Client: The target, a DUF6471 domain-containing protein from Alphaproteobacteria, has this sequence: MKGLLKAELKRRGVTYAQLVEKLDAIGVTETEPNIRNKLARGKFTAVFIVQVMTAIDAREIRIY

The starting design is an 87-residue minibinder: QIIIPLDDPDGFFRLLDLQGFEFEPAEDDAAELLYERLVSFTKDKNTRKSEEFREGFERVIEKAEKAGLKKMAKKFRKAFNKAYGNQ

Structure prediction before any mutation:
């Protein structure tokens, strides 16, 4: 399921810049280039997944 | 389409598996949110009774230990033992 997280952010209208701000608000430091690289590759850790889902307050994810 | 609820333990573990459920050693200090979510799941009695959840939690611990997350793996295992009374 490559690109699942990237597609979910797009569906929610969350830009990478907004994601950086949302992560910062929960105490997670990331950079937009690093986020872009991780999401383009579709390879990231369980830690990163949970951080992103928490930052955007995701209660569910959709698979097409 | 399939909707995976993330406040449900089974859905949560399914998301992790779909995205390549791995850890990196540098994340030993960064896994706090994952820890808090697992602890939160264990507060529900029905979740603690679930064999599938217990096995998923054990898988998290094993992957963290294999990846060298020494500090966080200790926290995970401590929470696991508290939830299941395991020595």
């Amino acid at each position: 399921m490559k690109g699942l997280l990237k597609a979910e952010l797009k569906r929610r209208g969350v830009t990478y810049a907004q994601l950086v701000e949302k992560l910062d608000a929960i105490g997670v430091t990331e950079t937009e280039p690093n986020i872009r690289n991780k999401l383009a590759r579709g390879k990231f850790t369980a830690v990163f997944i949970v951080q992103v889902m928490t930052a955007i307050d995701a209660r569910e994810i959709r698979i097409y | 389409q399939i909707i995976i609820p993330l406040d449900d333990p089974d859905g949560f573990f399914r998301l992790l598996d779909l995205q390549g459920f791995e850890f990196e050693p540098a994340e030993d200090d960064a896994a706090e949110l994952l820890y808090e979510r697992l602890v939160s799941f264990t507060k529900d009695k029905n979740t603690r009774k679930s064999e599938e959840f217990r096995e998923g939690f054990e898988r998290v611990i094993e992957k963290a230990e294999k990846a060298g997350l020494k500090k966080m793996a200790k926290k995970f295992r401590k929470a696991f033992n508290k939830a299941y009374g395991n020595q």

Where do they meet?

Consultant: The binder's first strand pairs with target strand E60 to I63. Its first helix covers target A46, I49, V50 and M53, and the following loop and second helix reach target T45, V47, Q51 and T54. Every structure and binding effect here is computed, not measured.

Client: What does F12Y/A30E/L33E do to the binder?

Consultant: It gives a poorer predicted binder, with no reliable pose. F12 originally touches target V50, A30's backbone bonds to target Q51, and L33 lies against target Q51 and T54. Added polarity may disrupt these contacts, but the new ones are unknown.

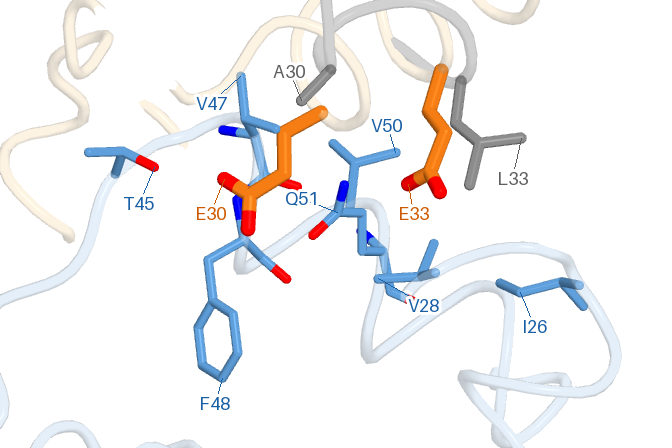
L33E and A30E are overlaid on the earlier pose near target V47, V50 and Q51, with old side chains gray, new ones orange and target residues blue. In every panel, a dashed line is a polar contact in that particular model; a bond that most other predictions lack is treated as absent in the text.

Client: And Q1E/I2V, at the start of the chain?

Consultant: That is a comparable predicted binder, so the parent sequence stays. E1 trades a hydrogen bond to target Y64 for a salt bridge with target R62, while V2 keeps the backbone bond to target I63. Binder D7 loses its salt bridge to target R59, possibly offsetting the gain.

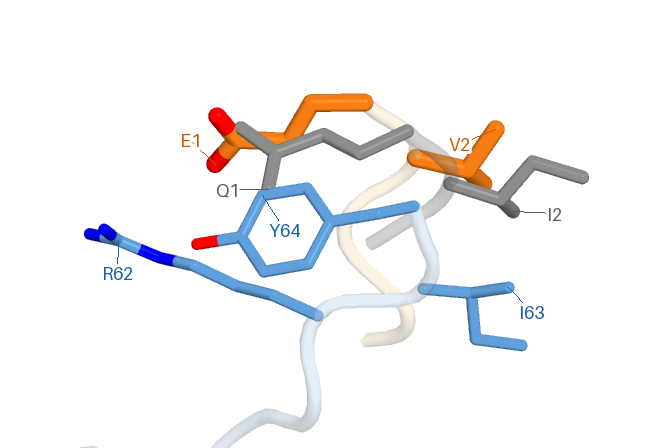
Q1E and I2V are shown with target R62, I63 and Y64.

Client: How about I4F/L16F/Q19L?

Consultant: Predicted binding is about level, and none is kept. In the first helix, F16 adds target V50, while L19 gives up target F44 and a hydrogen bond to target M1. On the strand, F4 loses side-chain contact with target I61. These exchanges may cancel.

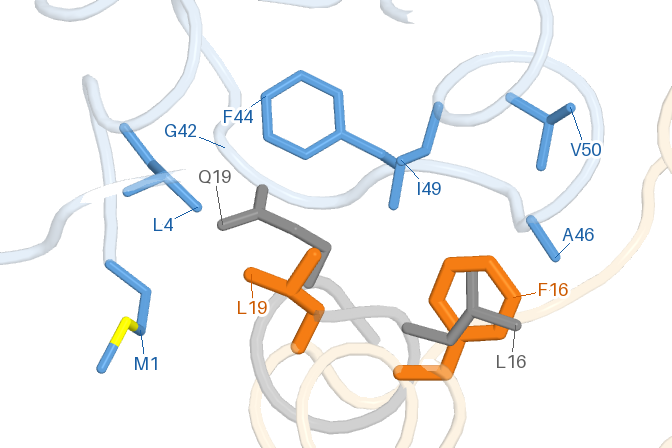
Q19L and L16F appear with target L4, F44, I49 and V50.

Client: What comes of L18F/F23M/E24D?

Consultant: The variant is an equivalent predicted binder, leaving the parent sequence in place. F18 reaches from the first helix to target I63 as well as M1. In the loop, however, M23 loses target V47 and the shorter D24 only grazes target T45.

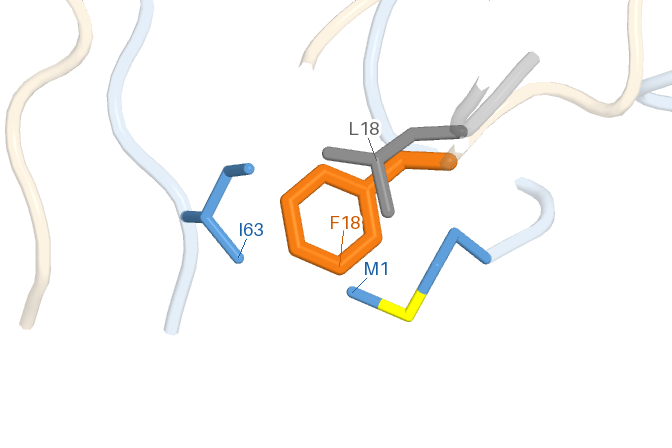
L18F is drawn beside target M1 and I63.

Client: What about Q1S/I2N?

Consultant: This is a better predicted binder and becomes the parent sequence. S1 retains contact with target Y64 but drops the hydrogen bond and the contact with target R62. N2 keeps the strand pairing and now rests against target I63, which may help, though neither substitution is isolated.

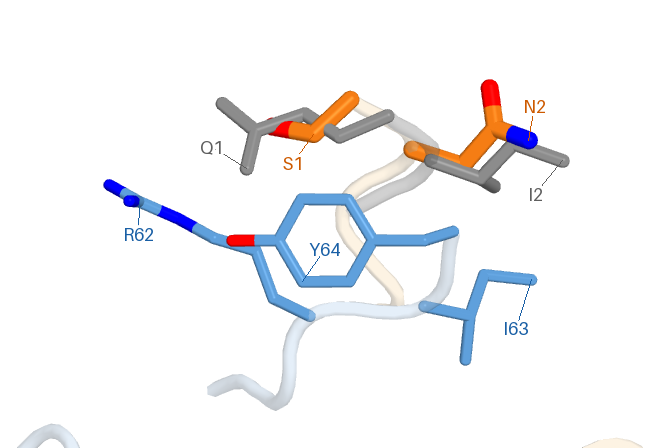
Q1S and I2N are shown against target R62, I63 and Y64.

Client: And Q19L/E24D/A30K on that background?

Consultant: They make a better predicted binder, and all carry forward. L19 loses the bond to target M1 but keeps target L4, F44 and I49, a greasy patch that plausibly suits leucine. D24 withdraws from target T45, and K30, like the alanine, hardly meets the target. Q19L and E24D both appeared in neutral steps, so credit is uncertain.

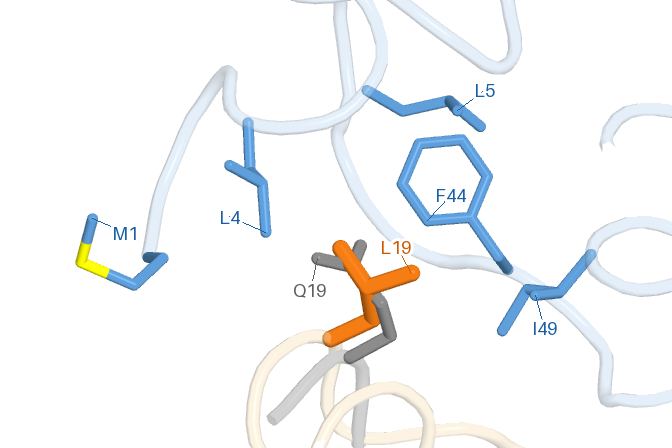
Q19L sits among target M1, L4, F44 and I49.

Client: How does D7E/L33I fare?

Consultant: It is a much poorer predicted binder and is dropped. E7 forms a salt bridge with target R59, which D7 scarcely reached. I33 adds target V50 to Q51 and T54, but binder L34 loses V50. Isoleucine, branched close to the backbone, may fit the second helix badly.

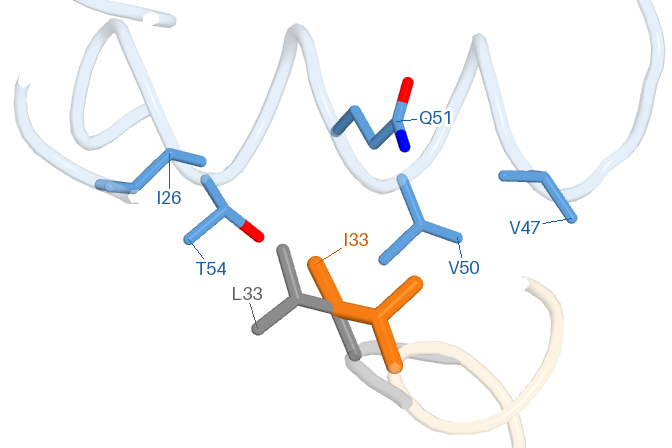
L33I is shown with target V50, Q51 and T54.

Client: What happens with the loop substitutions L6I/E22V?

Consultant: The result is a similar predicted binder, and the parent sequence stands. I6 touches the same residues as leucine, target M53 and A58 through I61. V22 adds target T45 and preserves the backbone bonds to target F44 and A46, which need no particular side chain.

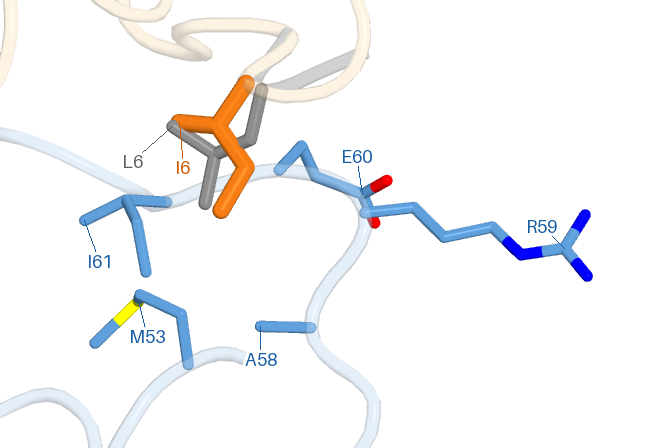
L6I lies beside target M53 and A58 through I61.

Client: And L6M/D7E/E22N?

Consultant: A poorer predicted binder results, so these are discarded. M6 loses target M53 and A58, perhaps leaving that hydrophobic spot underfilled. N22 keeps its backbone bonds, and E7 again bridges to target R59 without rescuing the variant.

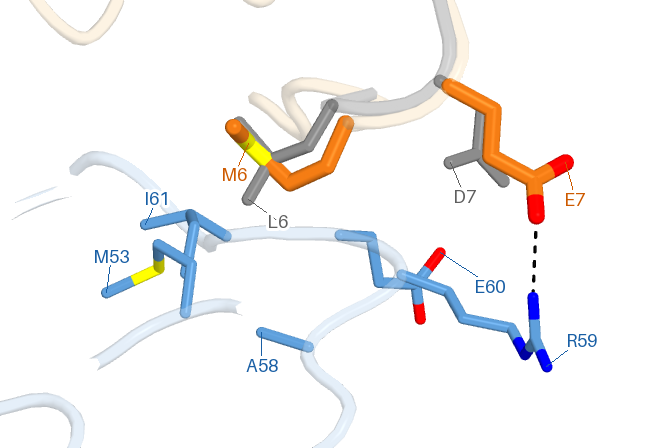
L6M and D7E are drawn with target M53, A58 and R59.

Client: What does N2I/L16F give?

Consultant: A much poorer predicted binder, also set aside. I2 keeps the backbone bond to target I63 but loses asparagine's additional contact there. F16 adds target V50 to A46 and I49. Since F16 appeared in a neutral step, position 2 is suspect, although the contacts hardly explain so large a drop.

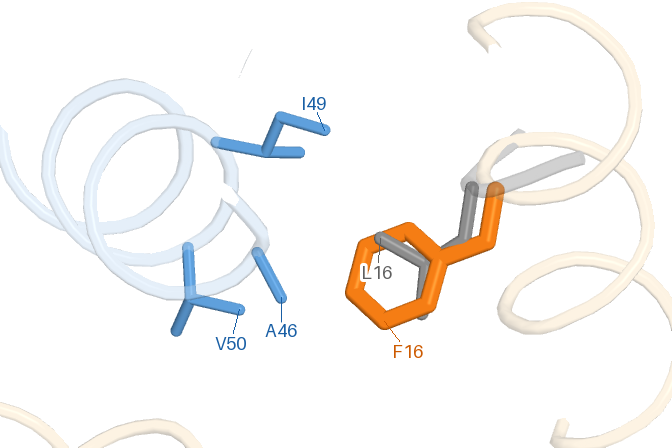
L16F is shown with target A46, I49 and V50.

Client: How about S1R/D24N?

Consultant: That variant is a poorer predicted binder and is not kept. Serine lay against target Y64, whereas R1 finds no lasting partner, perhaps repelled by target R62. N24 remains as marginal at target T45 as the aspartate.

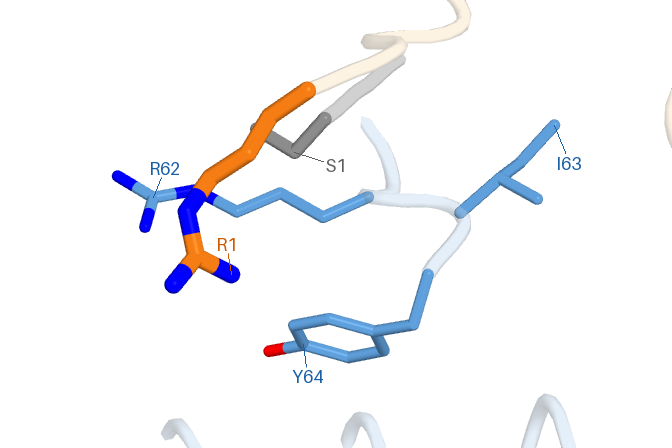
S1R appears near target R62, I63 and Y64.

Client: What about N2Y/L6W/E22H?

Consultant: Together they give a better predicted binder, the new parent sequence. W6 leaves target A58, E60 and I61 for I49 and V50, keeping M53 and R59. Its large ring plausibly covers the hydrophobic helix face well. Y2 maintains the contacts with target I63, and H22 adds contacts with target K43, F44 and T45, so the gain may be shared.

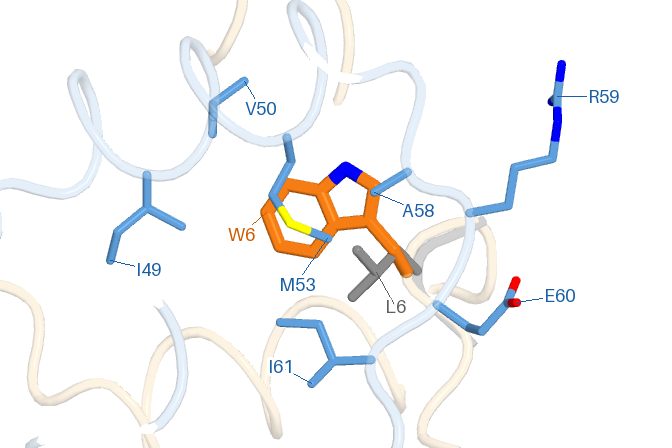
L6W is drawn with target I49, V50, M53 and R59.

Client: And D24V/L33H?

Consultant: This pair yields a better predicted binder and is adopted. V24 settles against target T45, which aspartate only brushed. H33 leaves target Q51 and T54 for I26, touching it and hydrogen bonding to its backbone, something leucine's side chain cannot do. Binder K30 also gains a backbone bond to target Q51. Either substitution could be responsible.

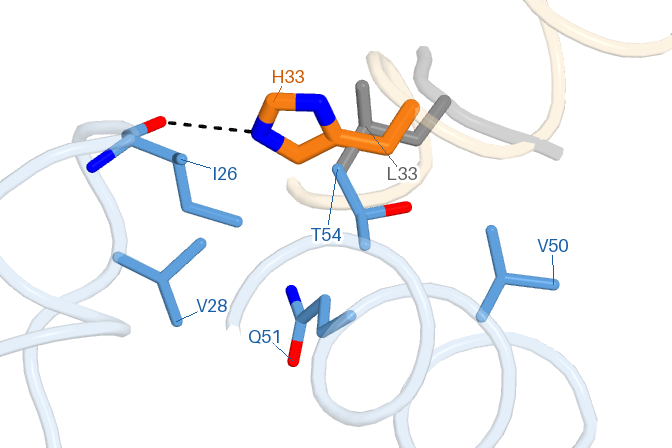
L33H is shown with target I26, Q51 and T54.

Client: What follows from D7A/L15W/V24A?

Consultant: The design becomes a much poorer predicted binder, so the parent sequence holds. A7 adds a backbone bond to target R59, and W15 reaches target I49 and M53 besides I61, but A24 nearly loses target T45. That loss may matter, or W15 may crowd binder W6, which uses the same patch.

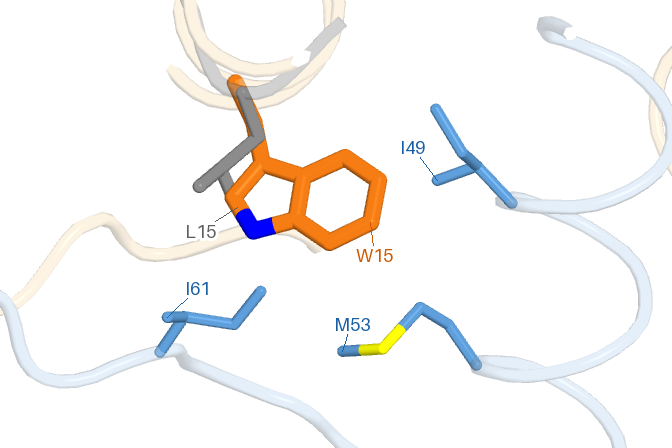
L15W appears with target I49, M53 and I61.

Client: And L19Q/H33L?

Consultant: Restoring these starting residues makes a much poorer predicted binder, and neither is kept. Q19 regains target F44 and its bond to target M1. L33 returns to target Q51 and T54, abandoning I26, while binder F12 loses target V50 and K30 loses its bond to target Q51. This suggests L19, H33 or both matter.

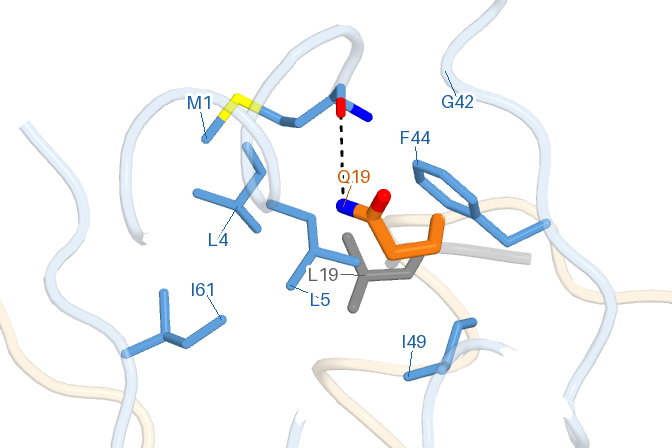
L19Q is drawn with target M1, L4, F44 and I49.

Client: How does S1N/F21I/L34F do?

Consultant: It is a much poorer predicted binder, with no trustworthy placement, and is rejected. In the parent sequence, S1 hydrogen bonds to target R62, F21 skims target A46, and L34 touches target V50. Without a pose, contacts cannot identify the cause.

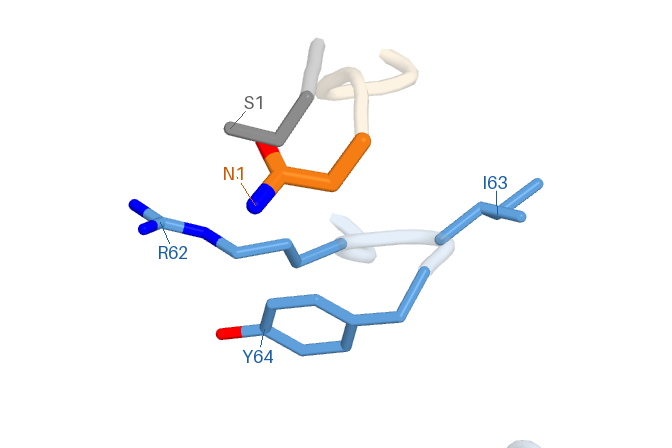
S1N is shown near target R62, I63 and Y64.

Client: Which design is best overall?

Consultant: The one carrying Q1S/I2Y/L6W/Q19L/E22H/E24V/A30K/L33H, a much better predicted binder than the start, with a confidently modelled interface: SYIIPWDDPDGFFRLLDLLGFHFVPAEDDKAEHLYERLVSFTKDKNTRKSEEFREGFERVIEKAEKAGLKKMAKKFRKAFNKAYGNQ

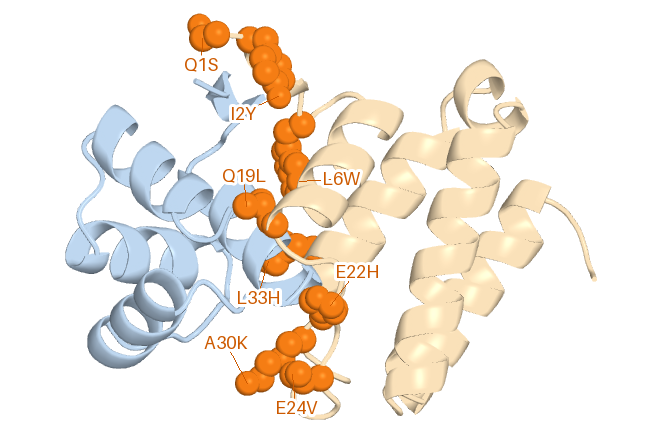
The final complex shows the target in pale blue, the binder in pale orange, and side chains differing from the start as orange spheres.

Client: So what does this target want from a binder?

Consultant: The predictions favor backbone pairing from binder positions 2, 4 and 6 to target I63, I61 and R59, and from position 22 to target A46. They favor a hydrophobic cover, W6, F12, L15, L16, L19, F23 and L34, over target L4, A46, V47, I49, V50, M53 and I61. At the edges, they favor a small polar residue at 1, tyrosine or asparagine at 2, valine at 24 and E27 against target T45, and histidine at 33 reaching target I26.

They argue against arginine at 1, methionine at 6, tryptophan at 15 beside W6, and glutamate or isoleucine at 33, although each came with other substitutions. A salt bridge to target R59 brings no evident predicted benefit, and extra contacts alone do not make a better predicted binder.